Scientist: The target is a DUF5666 domain-containing protein from Pseudomonadota: MPLFPIARVAAGFAMSTLLAATAAAHHGWSWADEDQMRLTGVVKQVVVAPPHPYLEVQTQNDGLWRVELGNPSQTRESGFNETSAKAGQSIVATGNRARDHAEKRMKAVQVSVDGKTYDIYPDRIRR

The starting design is a 76-residue minibinder: SSEEENRRIKAEILAEIPELRAHVLEARRRGGVPEETIDDFLDELDNLEKFAKDPGYEASAILPLFIPYRQVILAL

Predicted complex (target, then binder):
Amino acid sequence: MPLFPIARVAAGFAMSTLLAATAAAHHGWSWADEDQMRLTGVVKQVVVAPPHPYLEVQTQNDGLWRVELGNPSQTRESGFNETSAKAGQSIVATGNRARDHAEKRMKAVQVSVDGKTYDIYPDRIRR
Amino acid sequence: SSEEENRRIKAEILAEIPELRAHVLEARRRGGVPEETIDDFLDELDNLEKFAKDPGYEASAILPLFIPYRQVILAL
């Protein structure tokens, strides 16, 4: 399967920034509600892996939640990395939960771990 | 110690990104990958492209993001 190393890909220092300009609709958010919620709990697990890192957060009265962070780039730009959270730390996550409420899953726009705040998607943080 | 090596690595990343994007789009066509995951892959490839073009980003900062993502995409 030698398709990808075809090196056909030569050229292109893609001077063209054209492509990204009009694709504003972020389909990666289609599973999430429009309203944002706040989740408080304790980190149970940190998973740093593609397509994006996520946390498992144990709440006191609402079970275990999957808190998805941004793509590695957004997550890195926020300052969040593999040393930013570990099991046992307190966390407050703000984000959009799954439209299917049987899933305890949210796409976080901001997380605070032991009082340190990381803005994952700053432009999406609501008051 | 080579600024030249930094530029060479960034150029290699830039040269591969269109091929990786094509892999993602082919996986979208085949199905079996959630659309949100496809979008995440495409968005991150755009980010990596911007970083590789930006003189303020060193290859050493880009590679830890690029290499794992490349591996996952090529496995689609």

How does it sit?

Colleague: All structures and outcomes here are computed, with no experiment behind them. The binder's second helix supplies most contacts. Its Glu36 forms a salt bridge with target Arg105, Asp40 hydrogen-bonds to target His52 and Asn71, and Glu44 to target Ser73. On its third helix, Leu65, Tyr69 and Val72 cover the target's Pro50, Pro51 and Pro72. Each design is compared with the best so far, the parent sequence.

Scientist: What do Asp40Asn and Pro68Ser do?

Colleague: Predicted binding is much weaker, and no reliable pose emerges. Asn40 removes the charge from a residue that bonded to target His52, while Pro68 only grazed target Pro50. Either substitution could be responsible.

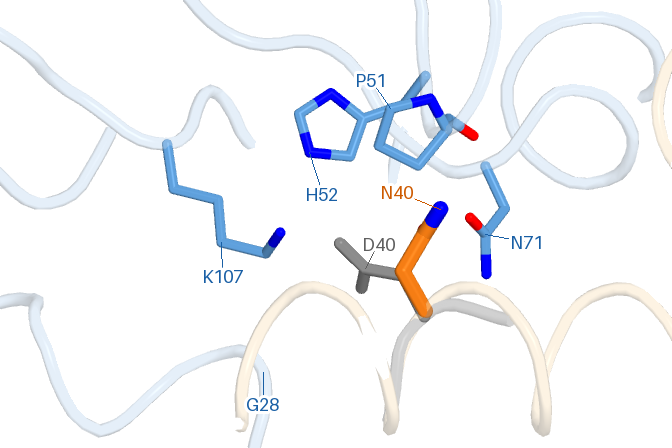
Asp40Asn near target His52 and Asn71, with the old side chain gray, the new one orange and target residues blue. Each close-up shows one of several predicted models, with close polar atoms joined by dashes; some don't hold up in repeat predictions, and the text doesn't count them.

Scientist: And His23Gly with Glu36Tyr?

Colleague: A large predicted loss, with the binder's placement uncertain. Tyrosine cannot replace Glu36's salt bridge to target Arg105. His23 had no lasting contact, but glycine may destabilize the first helix.

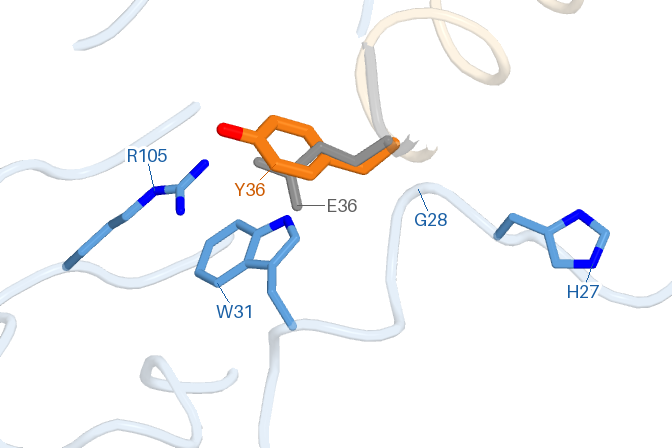
Glu36Tyr near target Trp31 and Arg105.

Scientist: How about Asp39Asn and Tyr57Phe?

Colleague: They come out behind in the prediction, without a dependable pose. Asp39, which lay against target His27, loses its charge. Tyr57, in a binder loop, loses the hydroxyl that could bond to target Glu77.

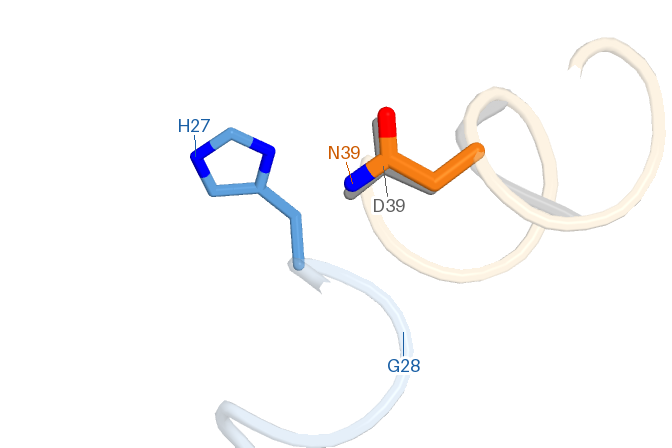
Asp39Asn near target His27 and Gly28.

Scientist: What about Glu36Lys and Leu74Glu?

Colleague: The calculation strongly disfavors them and settles on no pose. Lysine would put a positive charge near target Arg105. Leu74 had no regular target contact, though glutamate there might disturb the binder's own packing.

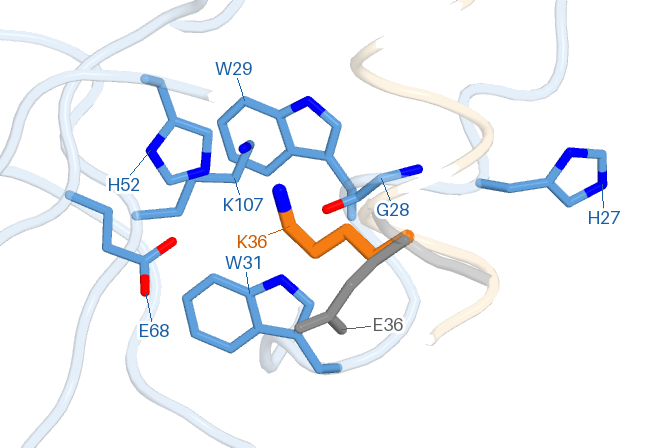
Glu36Lys near target His27, Trp31 and Lys107.

Scientist: Asp39Leu with Ala61Glu?

Colleague: Predicted binding is weaker, and the pose is unresolved. Leucine offers no polar group beside target His27, while glutamate replaces a third-helix alanine that just brushed target Arg76. Their effects cannot be separated.

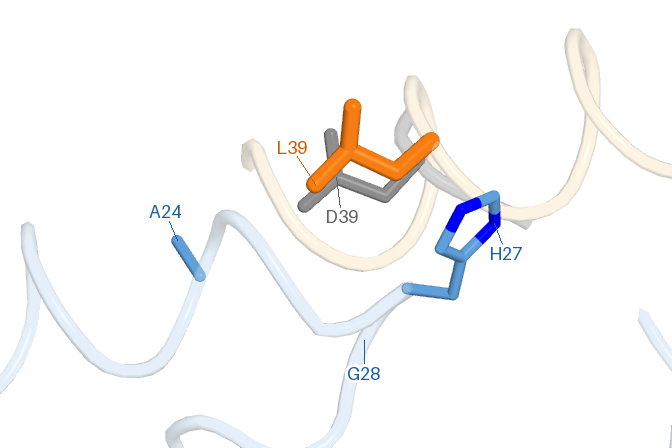
Asp39Leu near target Ala24, His27 and Gly28.

Scientist: What happens with Asp39Glu and Tyr57Lys?

Colleague: A large predicted gain, making this the parent sequence. Glu39, one carbon longer, trades contact with target His27 for hydrogen bonds to the target's Gly28 backbone and Ser30. Lys57 turns the hydrogen bond with target Glu77 into a salt bridge. Both plausibly help. The binder shifts, bringing Leu65 against target Ser73 and costing Tyr69 its hydrogen bonds.

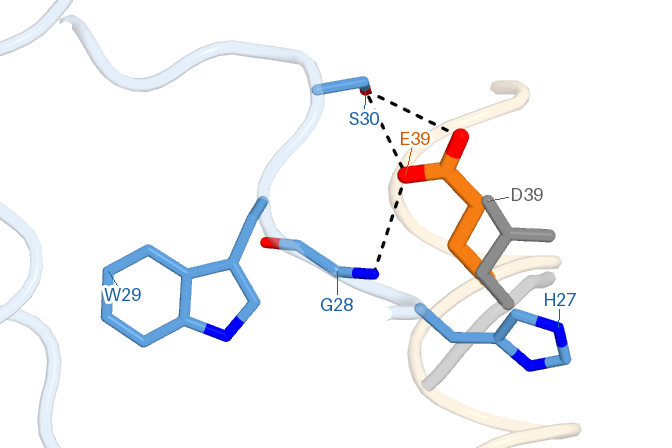
Asp39Glu near target Gly28 and Ser30.

Scientist: How do Leu42Val and Leu48Asn fare?

Colleague: They fall far behind in the prediction. Both second-helix leucines hardly reached the target. Asn48 gains a hydrogen bond to target Ser73, but the pose moves and Leu65 leaves that serine. Perhaps the leucines support the binder's fold.

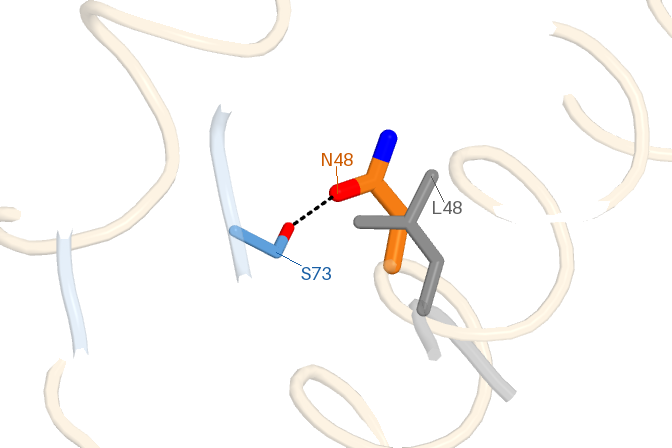
Leu48Asn near target Ser73.

Scientist: And Glu39Asp with Asp43Gln?

Colleague: Predicted binding is much weaker. The binder repositions, and Asp39 only skims target Gly28, without the glutamate's bonds. Asp43 had bonded to target His27 and Asn71, whereas Gln43 makes only faint contacts. Both sites lose their hold on the target's loops.

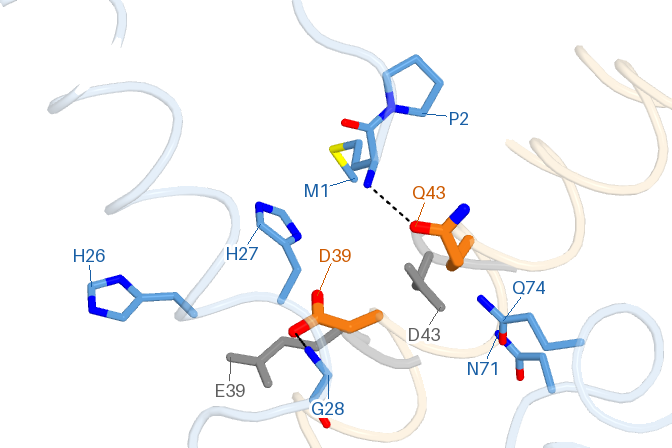
Glu39Asp and Asp43Gln near target His27, Gly28 and Asn71.

Scientist: What if Glu39Asp comes with Glu12Asp?

Colleague: That is disfavored by the calculation. Position 12 stays off the interface, so position 39 is the likelier cause. Asp39 makes a backbone hydrogen bond with target His27 but loses the bonds to target Gly28 and Ser30, suggesting that reach matters.

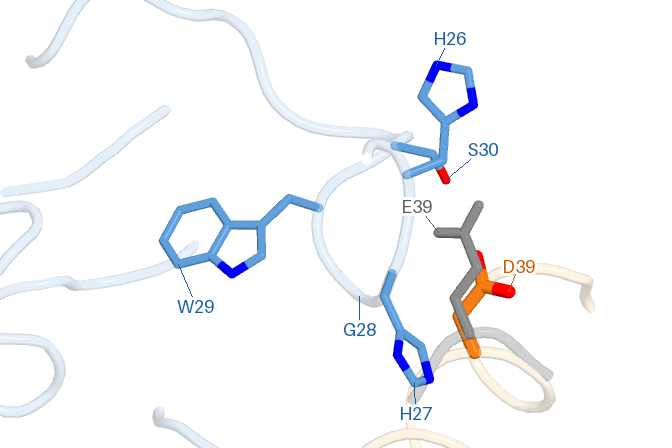
Glu39Asp near target His27, Gly28 and Ser30.

Scientist: Leu63Ile and Arg70Asp?

Colleague: A predicted loss. Neither third-helix position holds a target contact before or after. The pose shifts and Tyr69 even regains its hydrogen bonds, so the contacts don't explain this result.

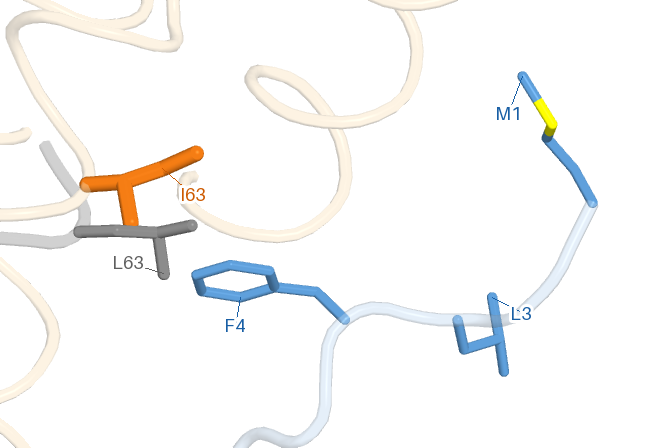
Leu63Ile with target Met1, Leu3 and Phe4.

Scientist: What do Pro64Glu and Val72Ile give?

Colleague: Predicted binding is stronger, and both substitutions join the parent sequence. Pro64 had no persistent contact, whereas Glu64 forms a salt bridge with target Arg76. Val72 touched target Pro50, and the larger Ile72 covers Pro51 too. Charge pairing and extra nonpolar contact may each contribute.

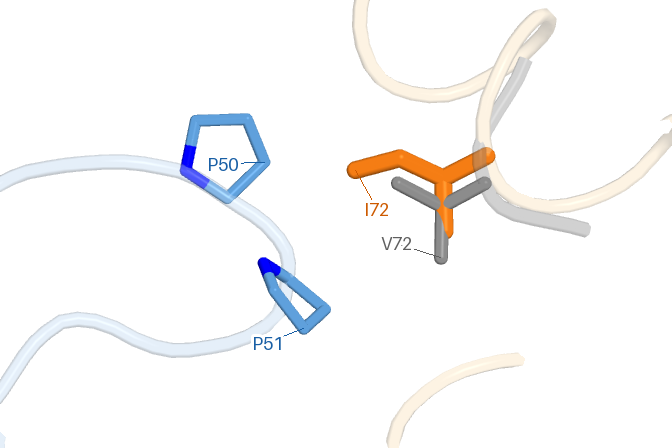
Val72Ile near target Pro50 and Pro51.

Scientist: How about Asn47Ser with Ile67Glu?

Colleague: This design comes out behind in the prediction. Position 47 exchanges contact with target Ser73 for a hydrogen bond to target Asn71, and Ile72 slips off target Pro51. Position 67 remains outside the interface, so any effect there is probably indirect.

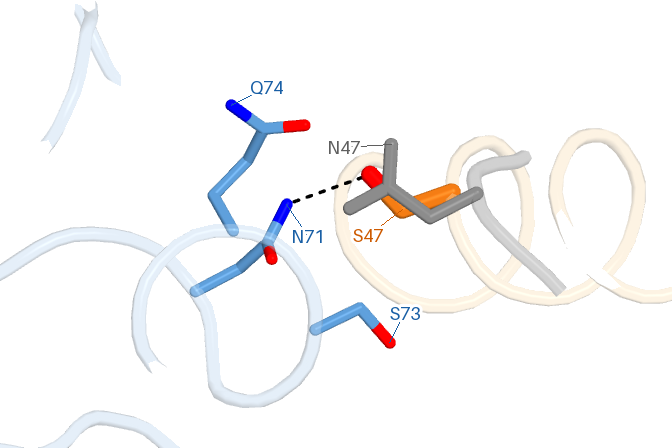
Asn47Ser near target Asn71 and Ser73.

Scientist: And Glu64Asp with Tyr69Asp?

Colleague: The predicted loss is large. The shorter Asp64 gives up the salt bridge to target Arg76. Tyr69 rested on target Pro50, Pro51 and Pro72, while Asp69 scarcely meets that patch and brings a charge to a nonpolar surface.

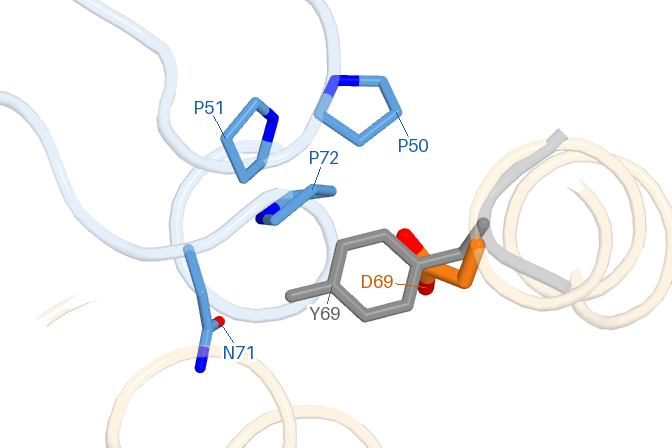
Tyr69Asp near target Pro50, Pro51 and Pro72.

Scientist: What about Asn47Ser with Tyr69Ser?

Colleague: Predicted binding is about unchanged, so the parent sequence stays. Ser69 loses most of the proline contact, but Ser47 bonds to target Asn71 and Asp40 settles against target Pro51 and His52, possibly compensating. The ring thus seems dispensable here, and the previous design's loss may owe more to Asp69's charge or the broken salt bridge.

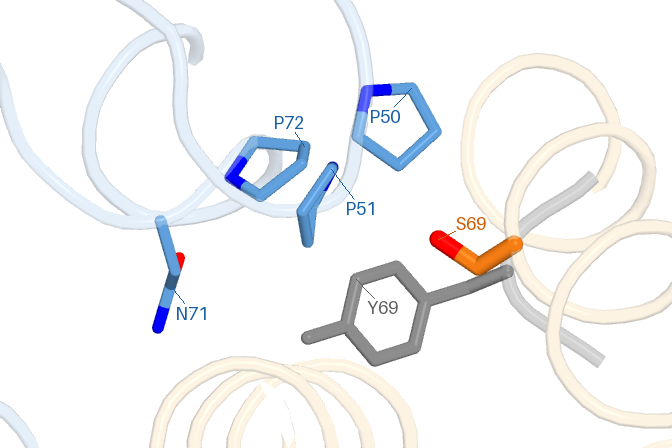
Tyr69Ser near target Pro50, Pro51 and Pro72.

Scientist: Glu36Phe and Leu65Ile?

Colleague: They are heavily disfavored by the calculation. In a shifted pose, Phe36 lies against target Gly28, Trp31 and Arg105 but cannot form the salt bridge. Ile65 keeps target Pro72 and Arg76 while losing Ser73. The added aromatic contact apparently does not make up for these losses.

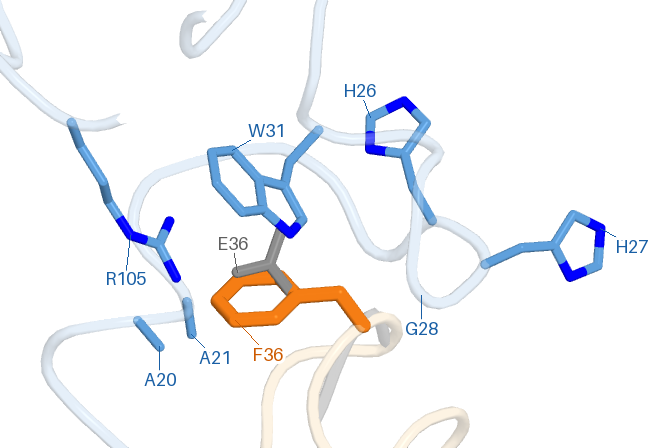
Glu36Phe near target Gly28, Trp31 and Arg105.

Scientist: How do Ala61Trp and Ile72Phe compare?

Colleague: Predicted binding is weaker. Trp61 reaches target Arg76 and Glu77 where alanine had little contact, and Phe72 touches the same prolines as isoleucine. Leu65 loses target Ser73, so the added bulk may unsettle the third helix's fit.

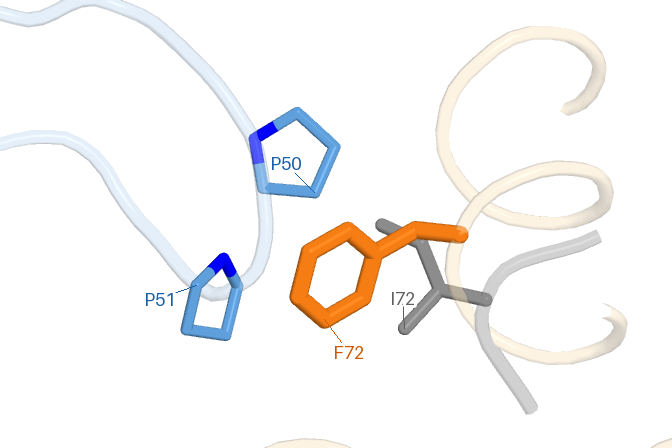
Ile72Phe near target Pro50 and Pro51.

Scientist: And Glu39Gln with Phe41Trp?

Colleague: They finish well behind in the prediction. Neutral Gln39 abandons target Gly28 and Ser30 and bonds to the backbone of target Ala25, hinting that length alone is insufficient. Trp41 largely loses the contact that Phe41 made with target Pro51.

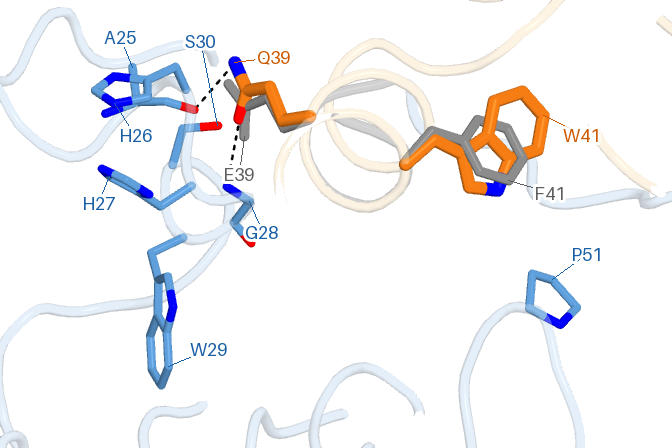
Glu39Gln and Phe41Trp near target Ala25, Gly28, Ser30 and Pro51.

Scientist: Which design is best overall?

Colleague: The one carrying Asp39Glu, Tyr57Lys, Pro64Glu and Val72Ile. It comes out far ahead of the start, with a confidently predicted interface: SSEEENRRIKAEILAEIPELRAHVLEARRRGGVPEETIEDFLDELDNLEKFAKDPGKEASAILELFIPYRQIILAL

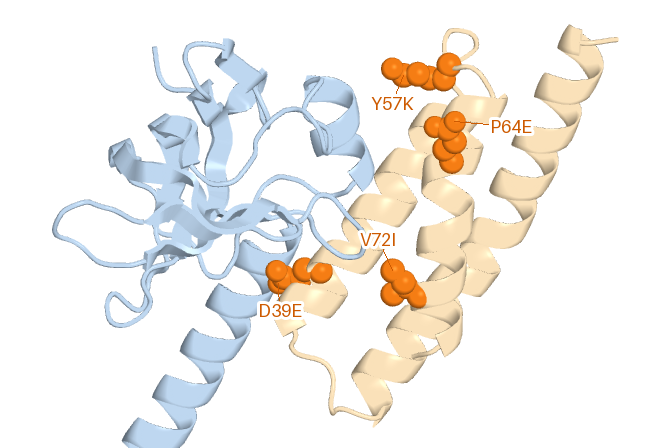
The final complex, with the target pale blue, the binder pale orange and side chains that differ from the start as orange spheres.

Scientist: So what does this target want from a binder?

Colleague: The predictions favor an acidic second helix: Glu36 for target Arg105, Glu39 for target Gly28 and Ser30, Asp40 and Asp43 for target His52, His27 and Asn71, and Glu44 for target Ser73. They also favor opposite charges facing the target's helix, with Lys57 at Glu77 and Glu64 at Arg76. The target's prolines suit the binder's nonpolar Phe41, Leu65 and Ile72, while position 69 accepts tyrosine or, alongside Ser47, serine.

Substitutions came in pairs, so individual effects remain inferences. Still, the predictions argue against shortening or neutralizing the contacting glutamates, putting charge on the proline patch, or adding bulkier rings at positions 41, 61 and 72. Residues with little target contact also deserve care, since they may hold the binder in shape.